Substitutions in a minibinder against a 4'-phosphopantetheinyl transferase

The target is a 4'-phosphopantetheinyl transferase superfamily protein from Eubacteriales.

Target sequence: MIVYIYDGKEHKGKAGEELLRKALKDYSGNAYTGIVIKREKYGKPYFENIPVQFSISHSGQIWVCLMADFNVGIDIQFYKNLKYEKIAERFFTENEIEYIHQKGIDGFFQVWTRKEAYVKYTGNGFANEGFSDFSVVSKEGNNYFLKKTIGEAYFQELDLPSDKCDFITKSKLVGVTCSRVKEFINIKILGNEGER

Starting binder: SNEEYDVTEESLEERMFQLKLIAKDYGVDLKKVIEIFKIYFKAYAGGGVDALSDDQKRELNDFIEKYKNNPALIFAIIMRAIRGFISR

Here is the predicted structure of the unmutated complex.
């Protein structure tokens, strides 16, 4: 599976759709005409009649697209100042709350990105009360650990190329993928053509 | 005004789709759902309820009181606002 990264201000709206088309052309080796993007019941976008699965995330200036031959989810997130303990207490599971108490803001974004990536992987959105219906943290005795798996899915942390993306080096960025197969993640940088 | 809803992973179309689902599933007027979403979004972006005007605080309190027996509705709107703030 491949994660495409674009570092640029123009990655929203039509620009985001053009980045997606560029990623698809690279992934499949084909330039498709008449590409139709639809949404599943809870809003996850997909290609109609193209046998490629994808998930998109962006944070700040960074845009990513994970492409694979199977269902996938991806989330990237720059750290933000927020009342993360109050958010966790309201919306997360008890195991996740205790993990975040122990790890602080690092634990919050580790949990947040895993929950986002999983929800995108399943395509379920908020169908089941959102984040309180599943846990990405397990308890063993008095210790709390990030799950490597949830159901049939695997979590993989992204090794984001800080040496190739100047914006990444300026702020703390975390990224996680969720997929039913634990497969090597190839990272590709999309060109600067979208900046002009 | 369209820049408030700039396309992210949650595009403007996706946000409207999710807000329409909430309005439909809970039988609440869509304009009201959008208004409450904007208030929560401003609160999270502006550092809490202190960023809200007195009219916005009043509208939020009236909504919470009216729907206090349906916490799932309030939860759904808050989560959309939090996701919108975090994803910016």
């Amino acid at each position: 599976m491949i994660v495409y990264i674009y570092d640029g201000k123009e990655h929203k709206g039509k620009a985001g759709e053009e980045l997606l088309r560029k990623a698809l052309k690279d992934y499949s080796g084909n330039a498709y005409t008449g590409i139709v993007i639809k949404r599943e019941k809870y809003g996850k976008p997909y290609f109609e009649n193209i046998p490629v699965q994808f998930s998109i995330s962006h944070s700040g200036q960074i845009w990513v697209c994970l492409m694979a031959d199977f269902n996938v989810g991806i989330d990237i997130q720059f750290y933000k100042n927020l009342k993360y303990e109050k958010i966790a207490e309201r919306f997360f599971t008890e195991n996740e709350i205790e993990y975040i108490h122990q790890k602080g803001i690092d634990g919050f974004f580790q949990v947040w990105t895993r929950k986002e990536a999983y929800v995108k992987y399943t395509g379920n959105g908020f169908a089941n009360e959102g984040f309180s219906d599943f846990s990405v943290v397990s308890k063993e005795g008095n210790n709390y650990f990030l799950k490597k798996t949830i159901g049939e899915a695997y979590f993989q942390e992204l090794d984001l190329p800080s040496d190739k993306c100047d914006f990444i080096t300026k702020s703390k960025l975390v990224g996680v993928t969720c997929s039913r197969v634990k497969e090597f993640i190839n990272i590709k940088i999309l060109g600067n053509e979208g900046e002009r | 005004s369209n820049e408030e809803y700039d396309v992210t992973e949650e595009s403007l179309e996706e946000r409207m789709f999710q807000l329409k689902l909430i309005a439909k599933d809970y039988g609440v007027d869509l304009k009201k759902v959008i208004e409450i979403f904007k208030i929560y979004f401003k609160a999270y972006a502006g550092g809490g309820v202190d960023a809200l005007s007195d009219d916005q605080k009043r509208e939020l309190n009236d909504f919470i009181e009216k729907y206090k027996n349906n916490p799932a509705l309030i939860f759904a709107i808050i989560m959309r606002a939090i996701r919108g703030f975090i994803s910016r």

All structures and binding outcomes here are computer predictions, not measurements.

The binder's Arg83, in helix 4, lies against target Trp112 and Phe126 and forms a salt bridge with Glu116. If we put tyrosine in its place, do we lose affinity? Yes, predicted affinity falls sharply, and the candidate has no reliable pose. Losing the charge pair is a likely cause.

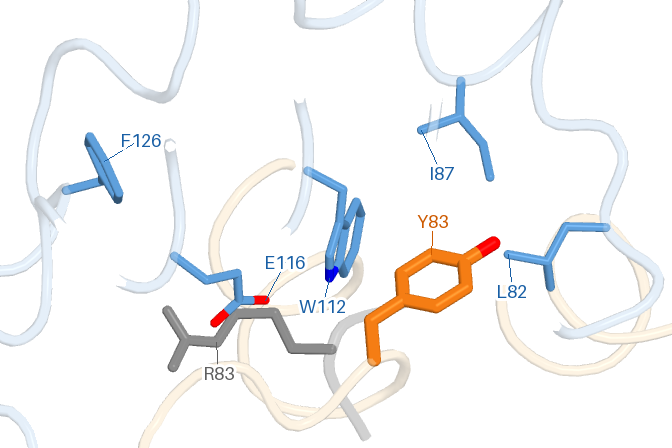
Tyrosine (orange) in place of Arg83 (gray), with target Trp112, Glu116 and Phe126 (blue). Dashes in these pictures mark polar contacts in a single prediction; the description keeps to bonds found in a majority of the models.

Binder Glu13, in helix 1, grazes target Arg39. Which binds more tightly, a candidate with phenylalanine there or the parent sequence, meaning the best design so far? The parent sequence is predicted to. The candidate's placement is uncertain, but an acid may suit the nearby arginine better than a ring does.

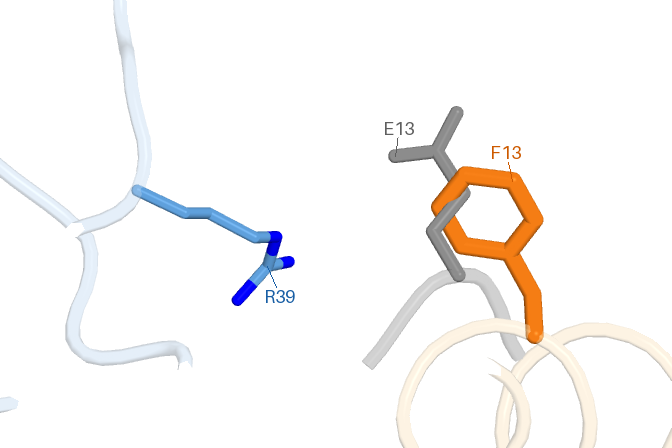
Phenylalanine in place of Glu13, overlaid on the parent pose beside target Arg39.

Binder Ile86, in helix 4, nestles against target Gln77, Leu82 and Trp112, and its backbone hydrogen-bonds to Gln77. Does arginine in its place impair binding? Yes, modelled binding is severely impaired, with no dependable pose. This largely nonpolar patch probably accommodates a charge poorly.

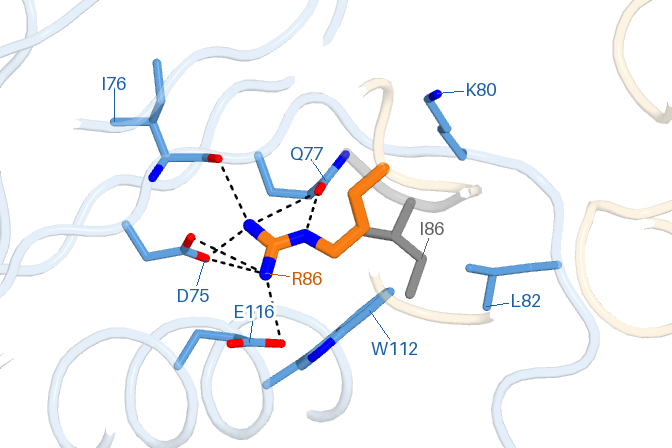
Arginine in place of Ile86, with target Gln77, Lys80, Leu82 and Trp112.

Binder Gln18, in helix 1, hydrogen-bonds to the backbone of target Tyr42. Does tyrosine in place of Gln18 cost us anything? Yes, a great deal of predicted binding is lost. No convincing complex emerges; the bulky ring presumably cannot reproduce the amide's hydrogen bond in the same space.

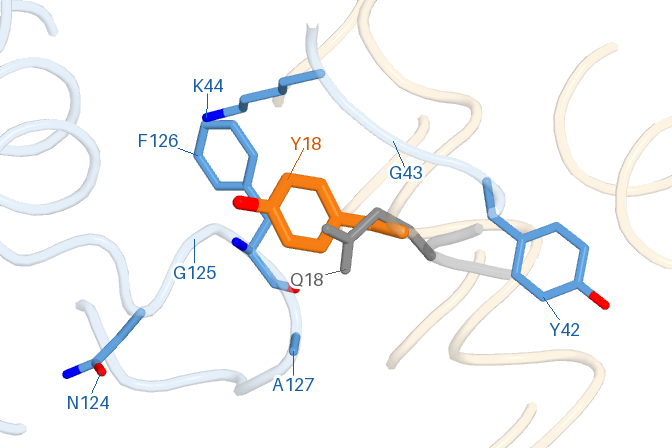
Tyrosine in place of Gln18, with target Tyr42, Gly43 and Phe126.

Thr8, in a binder loop, brushes target Lys12. If we put phenylalanine there, do we lose affinity? No, computed affinity is about the same. The ring finds no lasting contact, which may be why it adds nothing, and Thr8 stays.

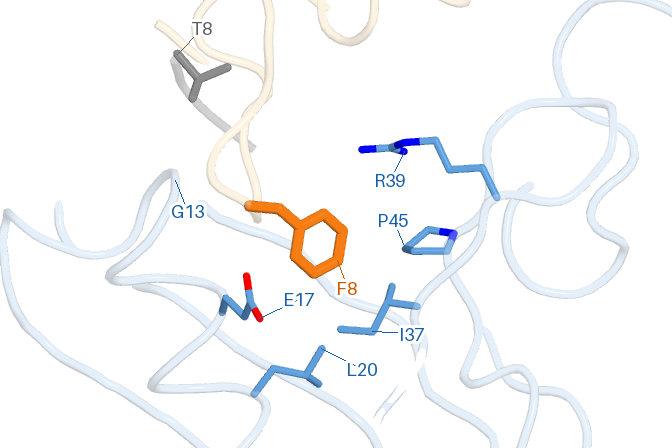
Phenylalanine in place of Thr8, with the parent binder overlaid on the candidate's pose near target Gly13, Leu20 and Arg39.

Binder Phe17, in helix 1, rests on target Lys41, Tyr42 and Gly43. Which binds more tightly, the candidate with leucine there or the parent sequence? Neither; they look equivalent in the prediction. Leucine only skims target Gly43, suggesting that the ring's broader packing is dispensable. Phe17 is retained.

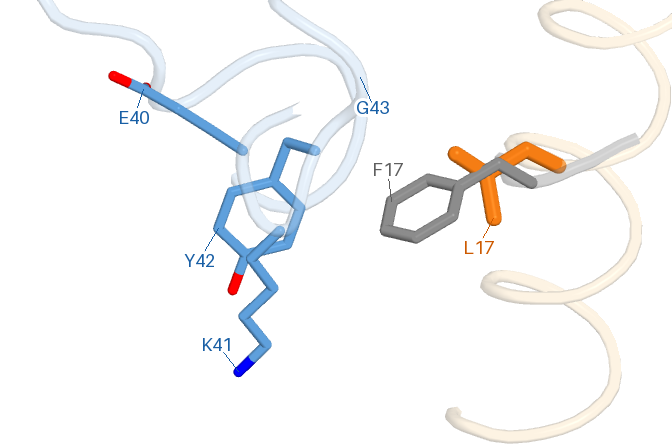
Leucine in place of Phe17, with target Lys41, Tyr42 and Gly43.

Val7, in a binder loop, lightly contacts target Gly13. Does aspartate in its place impair binding? Yes, binding is predicted to weaken. The candidate cannot be placed reliably, and valine's faint contact does not explain the loss.

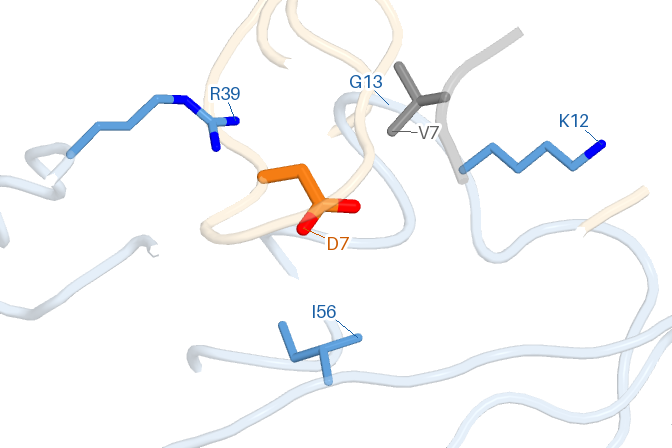
Aspartate in place of Val7, overlaid on the parent pose near target Lys12, Gly13 and Arg39.

Does it cost us anything to put tryptophan in place of binder Arg83, which pairs with target Glu116 beside Trp112 and Phe126? Yes, modelled binding drops, and the pose is uncertain. Neither aromatic substitution matches arginine, so its positive charge probably supplies something that bulk cannot.

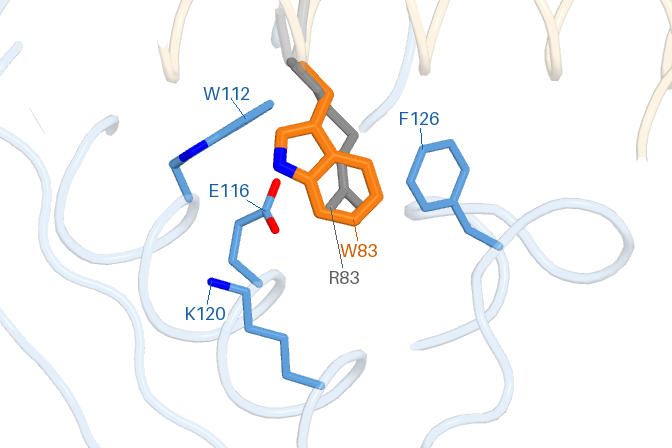
Tryptophan in place of Arg83, with target Trp112, Glu116, Lys120 and Phe126.

If we put leucine in place of binder Ile86, against target Gln77, Leu82 and Trp112, do we lose affinity? No, we gain predicted affinity, and this candidate becomes the parent sequence. The binder shifts, and leucine keeps the earlier contacts, including the backbone hydrogen bond, while also reaching target Lys80 and Phe109. Branching farther from the backbone seems to fit this pocket better while keeping it nonpolar.

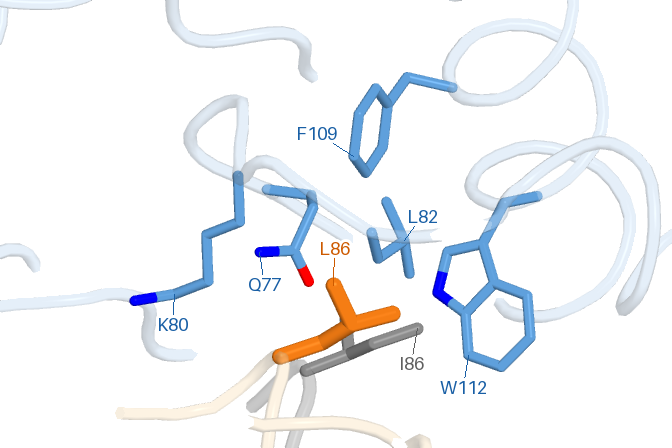
Leucine in place of Ile86, with target Gln77, Lys80, Leu82, Phe109 and Trp112.

Binder Phe85, in helix 4, now leans on target Lys80. Which binds more tightly, a candidate with valine there or the parent sequence? The valine candidate is predicted to, and the substitution is carried forward. The pose moves, leaving valine only just in reach of Lys80. Its contacts do not explain the gain, though a smaller side chain may let the helix settle better.

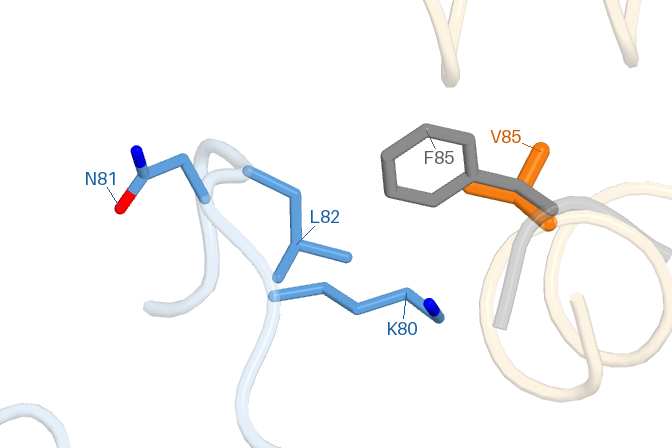
Valine in place of Phe85, with target Lys80, Asn81 and Leu82.

In the current pose, binder Glu14 in helix 1 lies against target Lys12, forms a salt bridge with it and hydrogen-bonds to target His58. Does glutamine in its place impair binding? No, computed binding is left essentially intact. Glutamine still touches Lys12 but loses both polar links, which may be worth little because water competes for them. The parent sequence keeps Glu14.

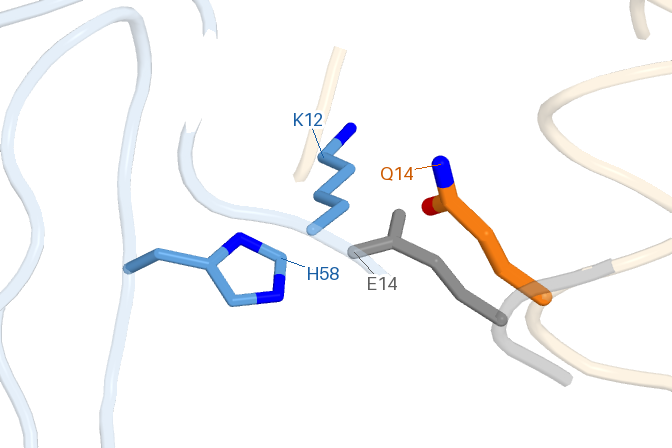
Glutamine in place of Glu14, with target Lys12 and His58.

Binder Leu86 sits among target Gln77, Lys80, Leu82, Phe109 and Trp112. Does asparagine in its place cost us anything? Yes, predicted binding falls steeply, and no trustworthy pose remains. Asparagine resembles leucine in shape but is polar, so this result, like that for arginine, suggests that the pocket needs a hydrophobic occupant.

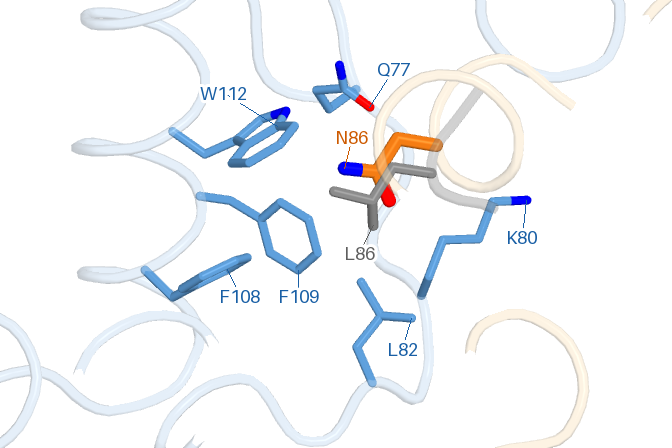
Asparagine in place of Leu86, with target Gln77, Leu82, Phe109 and Trp112.

Binder Val7 now has no consistent contact with the target. If we put isoleucine there, do we lose affinity? No, modelled affinity is kept. Isoleucine finds no steady partner either, and a contact gained elsewhere, between binder Phe75 and target Arg90, brings no evident benefit. Val7 stays.

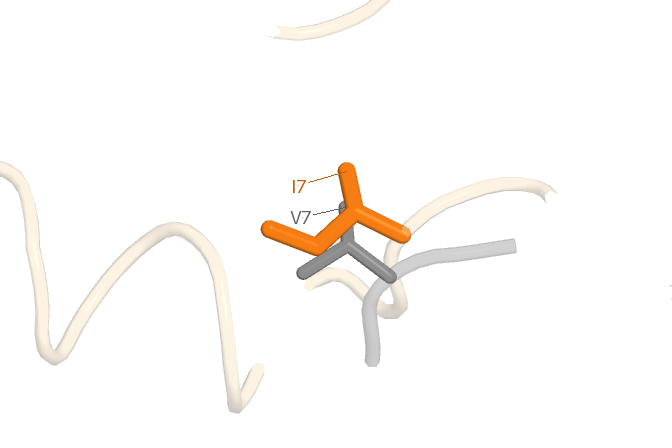
Isoleucine in place of Val7, with no target residue near enough to draw.

Binder Phe75, in helix 4, makes only glancing contact with target Arg90, Phe91 and Glu129. Which binds more tightly, a candidate with aspartate there or the parent sequence? The aspartate candidate does in the prediction, and it becomes the parent sequence. In a shifted pose, Asp75 forms a salt bridge with Arg90 and rests against Phe91, while binder Ile78 also meets Arg90. Exchanging a loosely engaged ring for a complementary charge probably accounts for the gain.

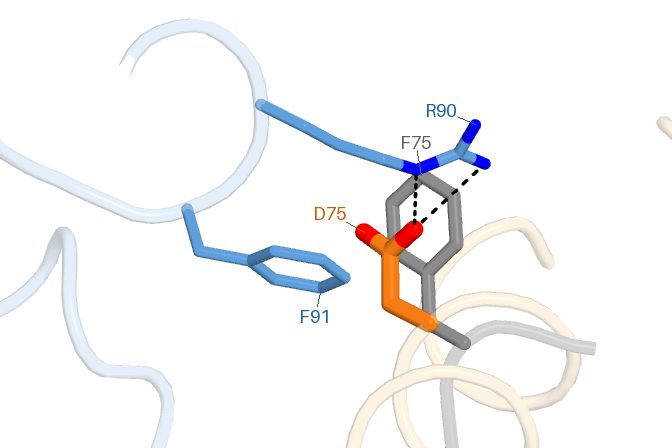
Aspartate in place of Phe75, with target Arg90 and Phe91.

Binder Asp25, in helix 1, just reaches target Tyr42. Does lysine in its place impair binding? No, predicted binding is about the same. Lysine hydrogen-bonds to the backbone of target Ala127, and binder Ile22 meets target Phe126. The cost of ordering a flexible side chain may offset these additions, and the substitution is not carried forward.

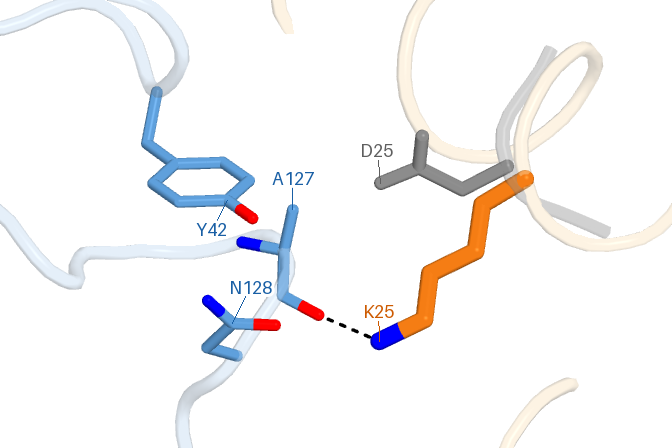
Lysine in place of Asp25, with target Tyr42, Ala127 and Asn128.

Binder Ser11, in helix 1, sits against target Lys12. Does glutamate in its place cost us anything? No, it gains predicted binding and is kept. Glu11 itself only brushes Lys12. Elsewhere, binder Glu14 hydrogen-bonds to target His58, binder Phe17 meets target Tyr42, and the backbones of binder Arg88 and target Gly60 form a hydrogen bond. Binder Glu14 gives up a salt bridge with target Arg39, and binder Ile78 leaves target Arg90. The benefit may come from these rearrangements or from longer-range attraction to Lys12.

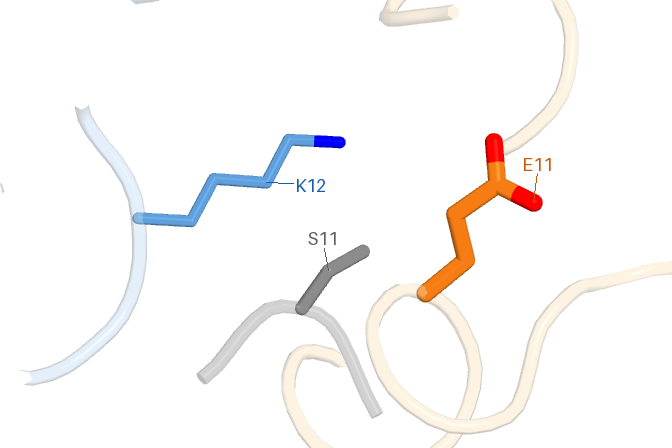
Glutamate in place of Ser11, with target Lys12.

The best design overall combines glutamate in place of Ser11, aspartate in place of Phe75, valine in place of Phe85 and leucine in place of Ile86. Its interface is modelled with confidence, and it is predicted to bind far better than the starting binder.

Final binder: SNEEYDVTEEELEERMFQLKLIAKDYGVDLKKVIEIFKIYFKAYAGGGVDALSDDQKRELNDFIEKYKNNPALIDAIIMRAIRGVLSR

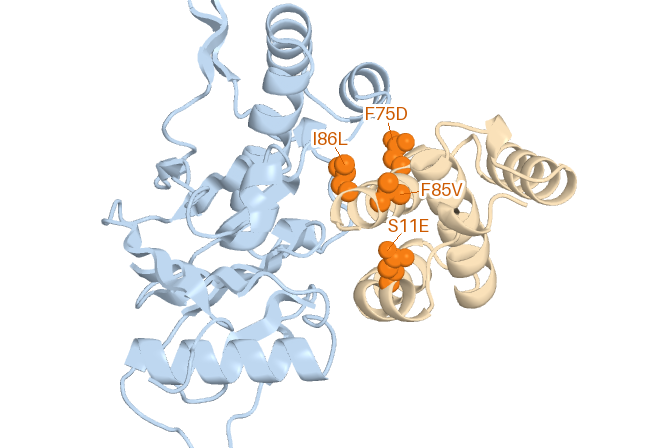
The whole final complex, with the target pale blue, the binder pale orange and side chains that differ from the start as orange spheres.

What does this target want from a binder? The predictions favor a hydrophobic face on helix 4, supported by well-placed charges. Leucine is the best residue tried at position 86, against target Leu82, Phe109 and Trp112. Arginine at 83 pairs with target Glu116, and aspartate at 75 with target Arg90, while valine is preferred to phenylalanine at 85. Binder Ile78, Met79 and Ile82 cover the patch around target Phe91 and Trp112, though no substitution tests them.

On helix 1, the predictions favor glutamine at 18, bonded to the backbone of target Tyr42, and glutamates at 11 and 13, plausibly because target Lys12 and Arg39 lie nearby. Binder positions 8, 14, 17 and 25 tolerate the substitutions tried, so a contact gained or lost need not change predicted binding. The choices to avoid are arginine or asparagine at 86, aromatic rings at 13, 18 or 83, and aspartate at 7.